Scientist: The target is the bacterial putative septation protein SpoVG: MEITKVEIRPMRNEGNLKAFCSVIFDDVFIVHSVKVIQGKEGLFVAMPSREVGKGEFRDIAHPIDNDFRLKLEKMVLERYHEEVKKSEEGEEILTEDITL

The starting minibinder is: QRYSRRERARRLVEFAAEQARALIARYEALGPGLDASFVNDLEEGFRIASLADDAQQQRALAFSMNRFLLEELRERGLDREAFLRPFRAFVRSQ

Backbone model:
């Protein structure tokens, strides 16, 4: 199984949710709602999940092989950094600031 | 009426999520609507914001999700003011 494309929708504000991602496998299967999250020890990748109990979440799609999990995380984070770098070099999309 | 920082952040997320849902329904009624994967990401982002324990983080996530929606509307050439006006009024009322 090959990861054939990673699509990134980066967030541009200071929240810990940094991006929504989609991952395409073998050019035929897509998983949406993969996320890049700023944790205490750096960025990590969260798979799509649903609430299965009070405050408990379970991934609905995820790697079951540890080497594949590390590969997926690496590829998503590499693509994230590339997209952030391009956004910083491109035109800034401005929205009205409604804070104090 | 006076609310704590935590309550104001929670109310901001709730309001923004409600406005986003109304906007999604409006565009679906007028045509093909917004892309399903974008709508799913938007709803998940507001869910993450609602679960934030830190008021500063919760507020930051609410504004992040607003910007995320506004950028999509801009790229689609859709009217942004119908979303912004109620949001501005709500923020001012707190």
């Amino acid at each position: 199984m090959e990861i054939t494309k990673v699509e990134i929708r980066p967030m541009r504000n200071e929240g810990n949710l940094k991006a929504f991602c989609s991952v395409i496998f073998d050019d035929v299967f897509i998983v949406h709602s993969v996320k890049v999250i700023q944790g205490k020890e750096g960025l990590f990748v969260a798979m799509p999940s649903r609430e299965v109990g009070k405050g408990e979440f379970r991934d609905i799609a995820h790697p079951i092989d540890n080497d594949f999990r590390l590969k997926l995380e690496k590829m998503v984070l590499e693509r994230y950094h590339e997209e952030v770098k391009k956004s910083e070099e491109g035109e800034e999309i401005l929205t009205e600031d409604i804070t104090l | 009426q006076r609310y704590s920082r935590r309550e104001r952040a929670r109310r901001l997320v709730e309001f923004a999520a409600e406005q986003a849902r109304a906007l999604i329904a409006r565009y679906e009624a007028l045509g093909p609507g917004l892309d399903a994967s974008f709508v799913n990401d938007l709803e998940e982002g507001f869910r993450i914001a609602s679960l934030a324990d830190d008021a500063q983080q919760q507020r930051a996530l609410a504004f992040s999700m607003n910007r995320f929606l506004l950028e999509e509307l801009r790229e689609r050439g859709l009217d942004r003011e119908a979303f912004l006006r109620p949001f501005r009024a709500f923020v001012r009322s707190q």

How does it sit?

Colleague: Structures and binding outcomes here are all computed, not measured. The binder leans on its second and third helices. In helix 2, Asp41 and Glu44 form salt bridges with the target's Arg9 and Lys35, and both rest against its Phe20, all strand residues. Helix 3 lies along the target's loop from Met11 to Leu17, with the binder's Phe68 bridging that loop and the strands.

Scientist: Does E44N/R59T leave binding unchanged?

Colleague: No, predicted binding drops sharply, with no reliable pose. The binder's Glu44 pairs with the target's Lys35 and lies on its Phe20, whereas asparagine is shorter and uncharged. Binder Arg59, in helix 3, has no stable contact, so the lost salt bridge is the likelier cause.

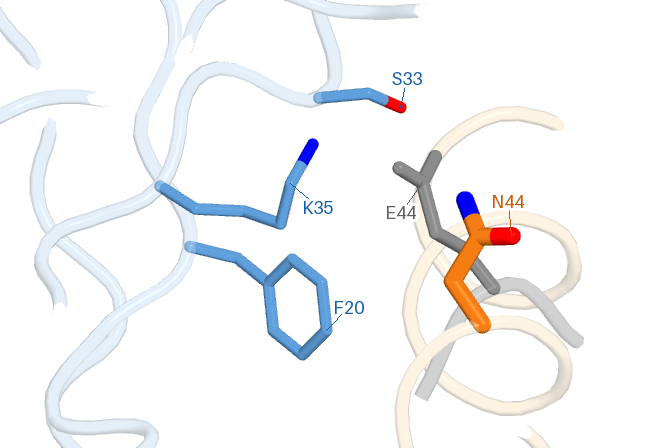
E44N beside target Phe20, Ser33 and Lys35, with the old side chain gray, the new one orange and target residues blue. Only one of the repeated predictions is pictured each time, with dashes for its possible hydrogen bonds; the text goes by what most predictions agree on, which may be fewer bonds.

Scientist: Does E44K/E71Q impair binding?

Colleague: Yes, severely: the predicted complex no longer settles. The binder's Lys44 would face the target's Lys35 with the same charge, while neutralizing binder Glu71 in helix 3 removes a salt bridge to target Arg12. Either could matter.

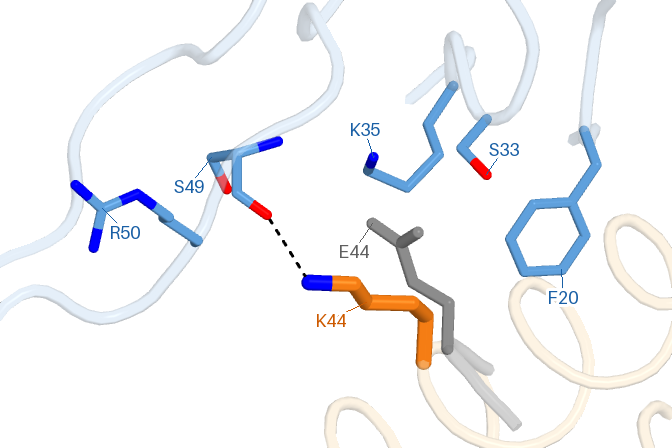
E44K near target Phe20, Ser33 and Lys35.

Scientist: Say whether G45K/L61A hurts or helps.

Colleague: It is predicted to hurt badly, leaving the pose uncertain. The binder's Gly45, in helix 2, grazes the target's Leu17 and Phe20, where lysine may not fit. In helix 3, alanine shortens the side chain that rests on that same leucine.

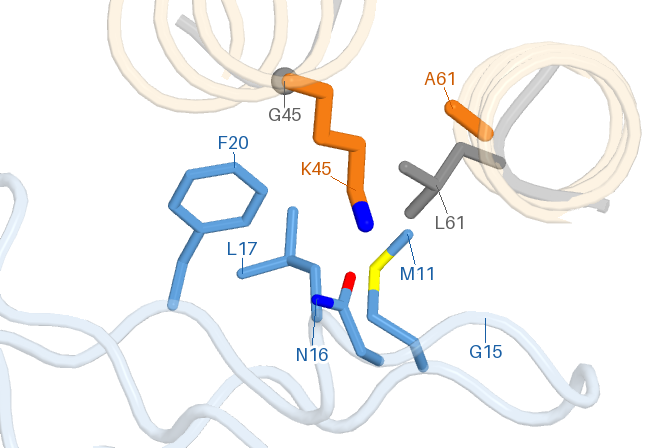
G45K/L61A laid onto the earlier design's pose, near target Leu17 and Phe20.

Scientist: Does the G45A/E71D mutant hold the target more tightly?

Colleague: Seemingly not; its modelled grip loosens greatly and no dependable pose emerges. Even a methyl at binder position 45 may crowd the target's Leu17 and Phe20. Alternatively, the shorter acid at binder position 71 may fall short of target Arg12.

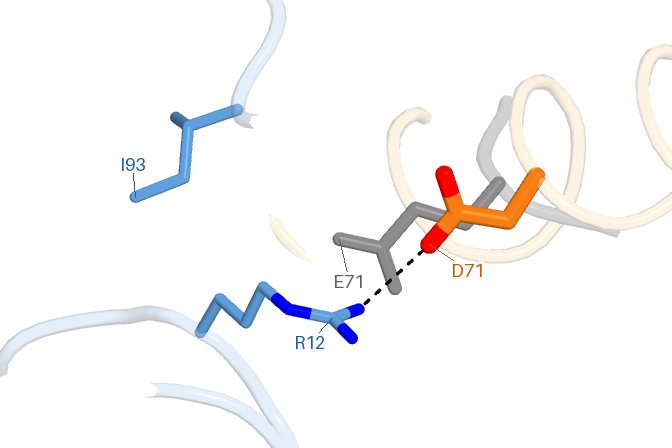
E71D with target Arg12 and Ile93.

Scientist: Imagine the best design so far with only S37Y/D41V added. How would its affinity compare?

Colleague: Far lower predicted affinity, and no convincing placement. Both edits remove helix 2 partners of the target's Arg9: a hydrogen bond from Ser37 and the salt bridge from Asp41. A bulky ring and a nonpolar valine probably serve that arginine poorly.

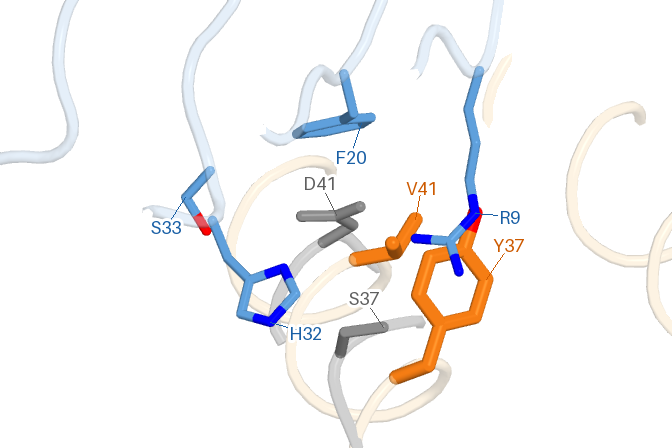
S37Y/D41V laid onto the earlier design's pose, near target Arg9 and Phe20.

Scientist: Does N40F/L61Y undermine what the best design so far does well?

Colleague: Yes, predicted binding is weaker. In helix 2, Phe40 touches the target's Ser33 but cannot keep asparagine's hydrogen bond. Binder Tyr61 retains contact with target Leu17, reaches Gly15 and bonds to the loop's backbone. However, the binder's Ile48, Gln57 and Phe68 lose packing against target Lys35, Asn16 and Met11 respectively, which may outweigh those gains.

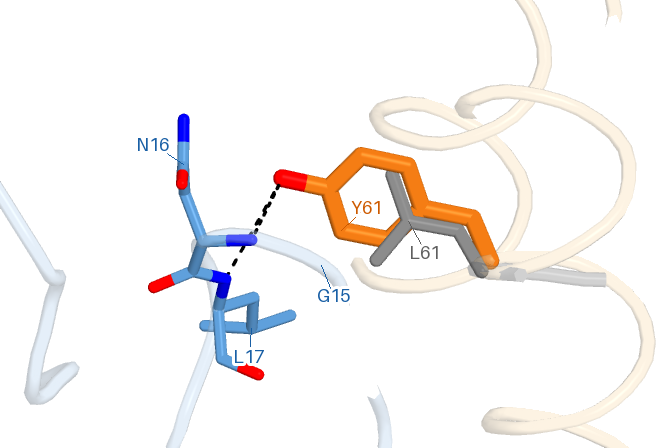
L61Y with target Gly15, Asn16 and Leu17.

Scientist: Does I48Y leave binding unchanged?

Colleague: No, predicted binding rises greatly. In helix 2, Ile48 lies against the target's Leu17 and Lys35. Tyrosine trades the lysine contact for packing on target Asn16 and Ile37, and hydrogen-bonds to that asparagine. Binder Glu44 also gains contact with target Ser33. A longer, polar-tipped ring seems to suit this junction of loop and strand. This becomes the best design so far.

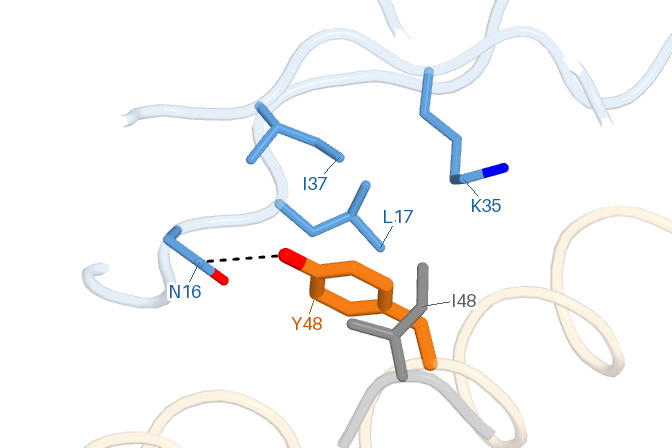
I48Y among target Asn16, Leu17, Lys35 and Ile37.

Scientist: Does L61F/F63Y impair binding?

Colleague: Yes, the prediction is far worse, without a trustworthy pose. In helix 3, Leu61 now sits against the target's Gly15, and Phe63 only brushes its Asn13 and Thr99. Both binder positions that change here grow larger. With tyrosine at 61 also in a weaker mutant, rings may fit poorly there, though neither case isolates it.

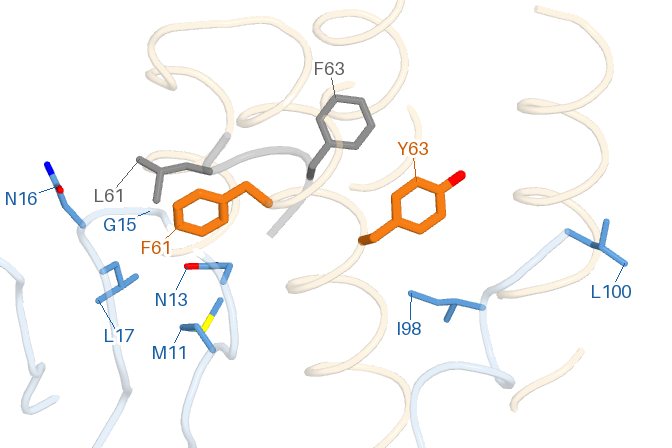
L61F/F63Y near target Asn13, Gly15 and Leu17.

Scientist: Does L70N hurt or help?

Colleague: It hurts predicted binding greatly, and the pose becomes unreliable. The binder's Leu70, in helix 3, only skims Ile98 in the target's tail, so the contacts don't explain this. Asparagine's poor helix-forming tendency might contribute.

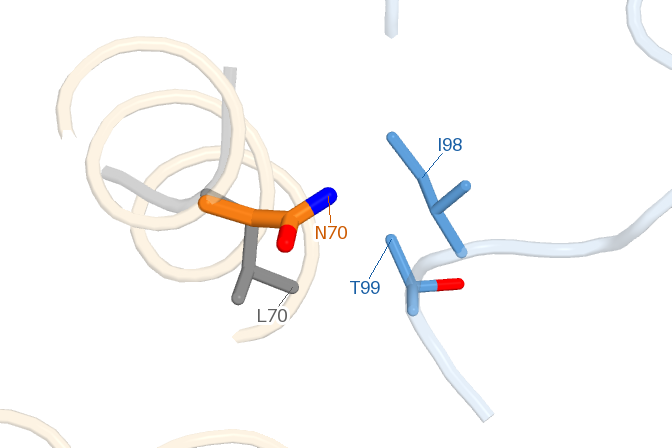
L70N laid onto the earlier design's pose, beside target Ile98 and Thr99.

Scientist: Does S37D/S64R hold on more tightly?

Colleague: Seemingly not; the computed grip loosens. Binder Asp37 gives up serine's hydrogen bond to target Arg9 and sits near the like-charged target Glu7. In helix 3, Arg64 keeps serine's contact with target Asn13 and adds packing and a backbone bond at Glu14, but the binder's Gln57 and Leu61 lose packing on that loop. Charge repulsion and a disturbed loop are both plausible costs.

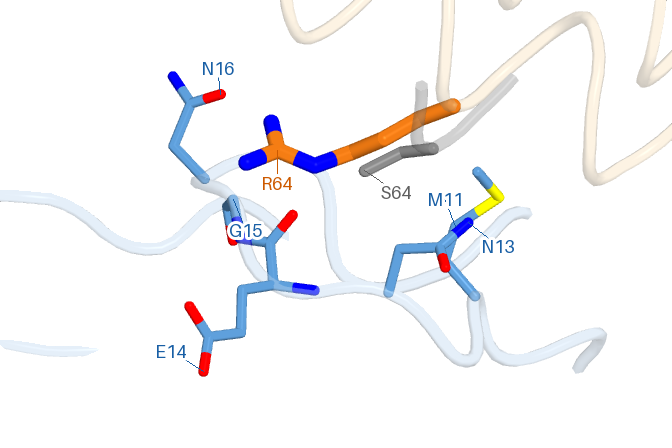
S64R along target Asn13, Glu14 and Gly15.

Scientist: Suppose the only difference from the best design so far is S64T/L70F. How would affinity compare?

Colleague: It is expected to be much lower, with no settled pose. Threonine puts a branched side chain where binder Ser64 meets target Asn13, and phenylalanine adds bulk near target Ile98. Either might crowd its neighbours.

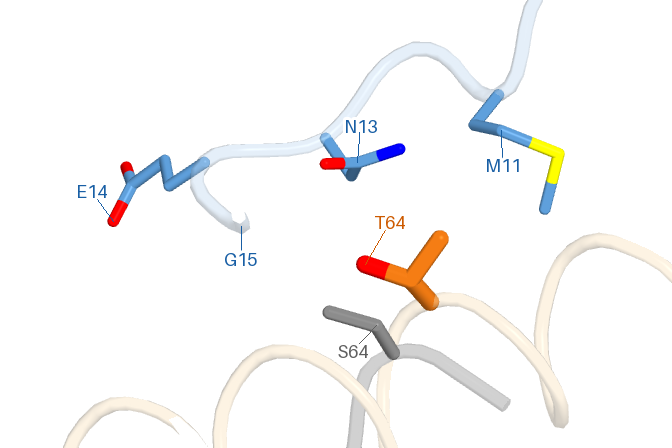
S64T near target Met11, Asn13 and Glu14.

Scientist: Does D41W/L70I undermine the best design so far?

Colleague: Yes, heavily; the predicted placement becomes doubtful. Tryptophan cannot replace binder Asp41's salt bridge to target Arg9, and may be too large beside target Phe20. The isoleucine replaces a leucine that hardly meets target Ile98, so suspicion falls on position 41.

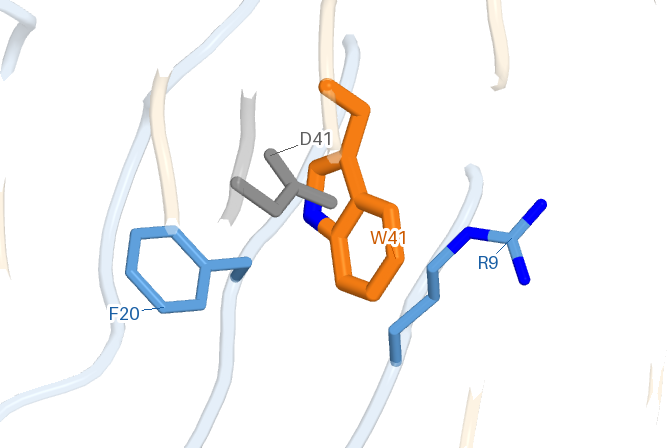
D41W with target Arg9 and Phe20.

Scientist: Is binding unchanged by N40D/D41Q?

Colleague: No, predicted binding falls a long way. The binder's Asp40 loses asparagine's bond to target Ser33. Its Gln41 still touches target Phe20, but offers Arg9 a hydrogen bond instead of a salt bridge. New contacts with the target's tail don't compensate, suggesting that the acid's exact position matters.

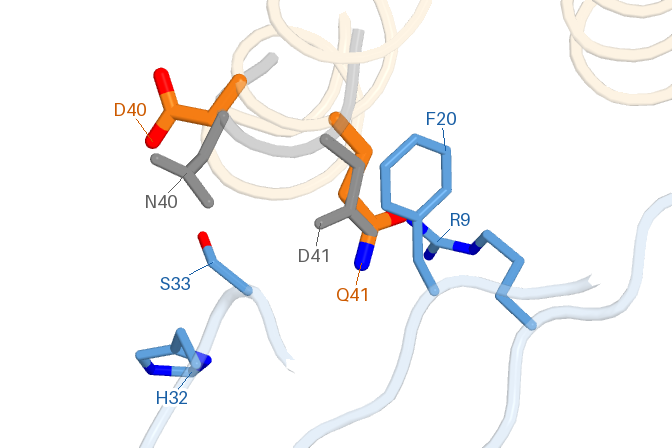
N40D/D41Q with target Arg9, Phe20 and Ser33.

Scientist: Does F63H/S64Q impair binding?

Colleague: No, it improves predicted binding. Where binder Ser64 only rests on target Asn13, glutamine hydrogen-bonds to it and to the backbone of Leu17, and packs against Met11, Gly15 and Leu17. Binder His63 stays marginal, grazing target Ile98. The binder gains a salt bridge from Glu75 to target Arg12, though Tyr48 and Gln57 lose some loop contacts. Glutamine's reach and neutral amide probably drive the gain, but the edits aren't separated. Both join I48Y in the best design so far.

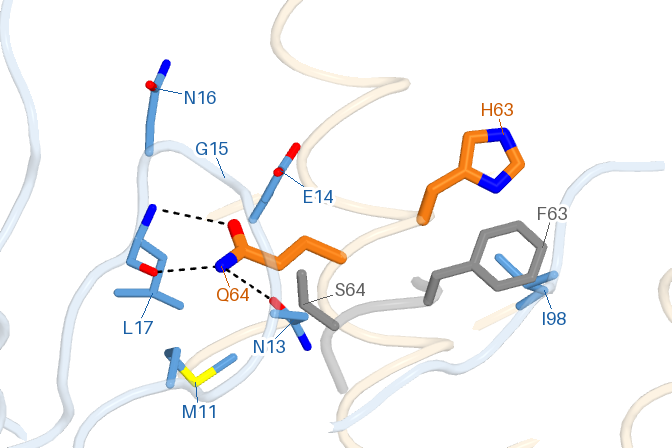
F63H/S64Q with target Met11, Asn13, Gly15, Leu17 and Ile98.

Scientist: Say whether D41R/L51I hurts or helps.

Colleague: It hurts greatly in the prediction, which finds no secure pose. Arginine at binder position 41 would turn attraction to target Arg9 into repulsion. Further along helix 2, isoleucine may also alter how Leu51 fits against target Phe57.

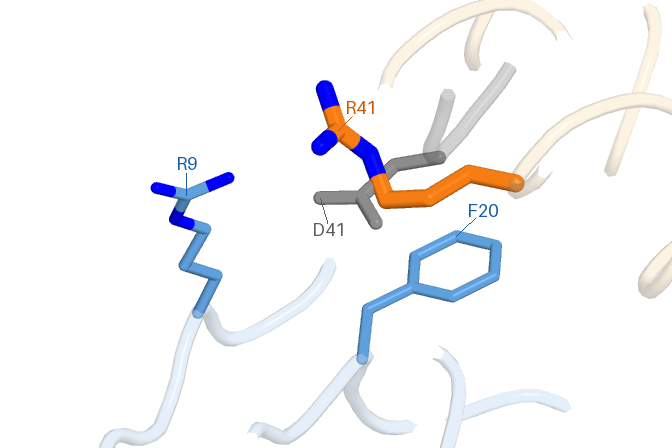
D41R with target Arg9 and Phe20.

Scientist: Does the F38D/R74H mutant grip more tightly?

Colleague: Seemingly not; its predicted hold is much weaker. In helix 2, Asp38 turns phenylalanine's light touch on target Arg9 into a salt bridge, but binder Ser37 loses its bond to that arginine and binder Arg76 comes unfavourably close to it. The binder's Leu70 and Arg80 also lose target Glu96. Helix 3 position 74 has no lasting contact before or after. The new charge pair apparently cannot offset the rearrangement.

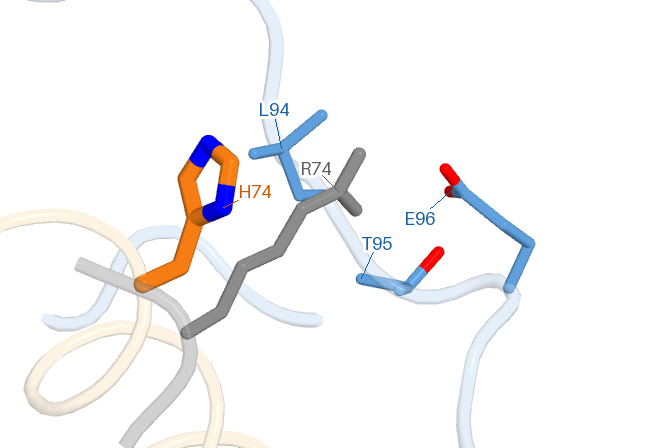
R74H near target Leu94, Thr95 and Glu96.

Scientist: Picture the best design so far with just L70I/V91L. How would affinity compare?

Colleague: Predicted affinity is comparable, so neither edit is kept. Binder Leu70 now packs against target Glu96 and Ile98, whereas isoleucine merely brushes Ile98, and binder Arg80 loses its salt bridge to Glu96. Position 91, in helix 4, makes no consistent contact either way. These tail contacts seem dispensable.

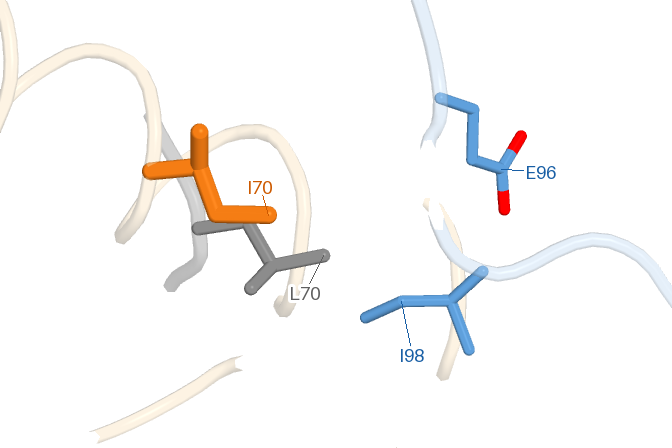
L70I with target Glu96 and Ile98.

Scientist: Does D41Y undermine what the best design so far achieves?

Colleague: Yes, predicted binding is far weaker, with no credible pose. Tyrosine removes the acid that pairs with target Arg9 and adds bulk by target Phe20. As a lone edit, it shows that this binder position is sensitive in its own right.

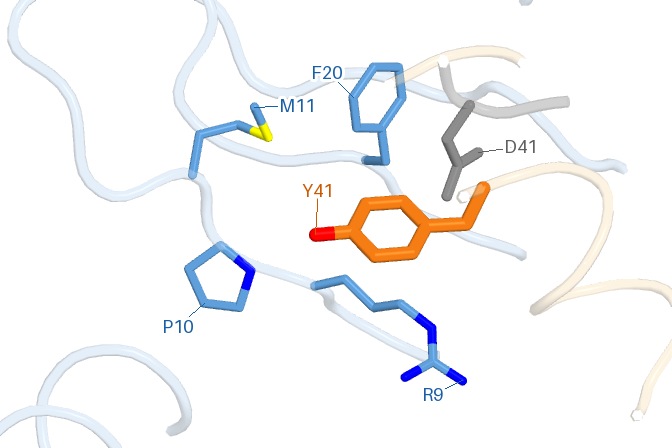
D41Y near target Arg9, Met11 and Phe20.

Scientist: Does N66S/L70A leave binding unchanged?

Colleague: No, predicted binding goes up, and both edits are kept. In helix 3, Asn66 packs against target Ile98, and Leu70 against target Glu96 and Ile98. Their smaller replacements just graze the target, Ser66 at Leu100 and Ala70 at Ile98. The contacts don't explain the gain, although alanine favors helices and the tail may benefit from the room.

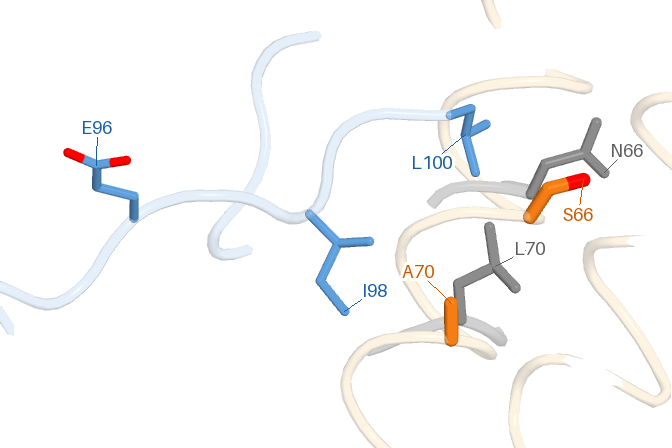
N66S/L70A with target Glu96, Ile98 and Leu100.

Scientist: Which design comes out best overall?

Colleague: The one carrying I48Y/F63H/S64Q/N66S/L70A, predicted to bind far better than the start, with a confidently modelled interface: QRYSRRERARRLVEFAAEQARALIARYEALGPGLDASFVNDLEEGFRYASLADDAQQQRALAHQMSRFLAEELRERGLDREAFLRPFRAFVRSQ

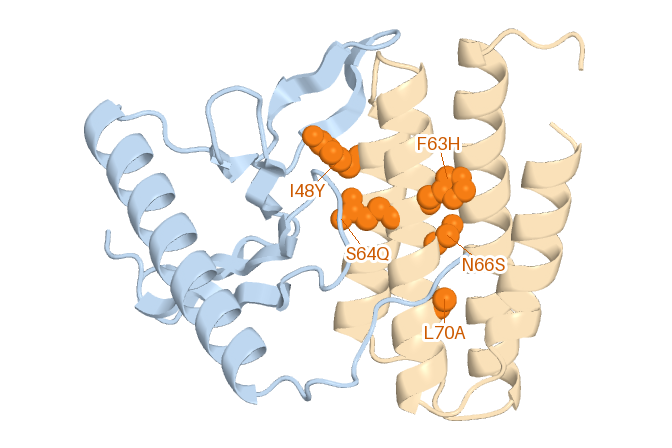
The final complex, with the target pale blue, the binder pale orange and side chains that differ from the start as orange spheres.

Scientist: So what does this target want from a binder?

Colleague: The predictions favor acids facing its basic strand residues: binder Asp41 for target Arg9, supported by Ser37 and Phe38, and binder Glu44 for target Lys35. Every mutant replacing either acid fares far worse. The binder's Met65 and Phe68 provide hydrophobic cover for target Phe20, while its Leu51 meets target Phe57.

They also favor tyrosine at binder position 48, which ends up against target Lys35 and Ile37, and glutamine at 64, bonding into the target's loop around Asn13. Near the target's tail, binder His63, Phe87 and Arg88 meet Leu100, and small side chains at 66 and 70 do well together.

They argue against asparagine at binder position 70 and, on the less certain evidence of paired edits, against enlarging Gly45, putting rings at 61 or adding acids at 37, 38 or 40. Extra contacts seem to help little when they disturb the pairing with the target's Arg9 or the fit along its loop.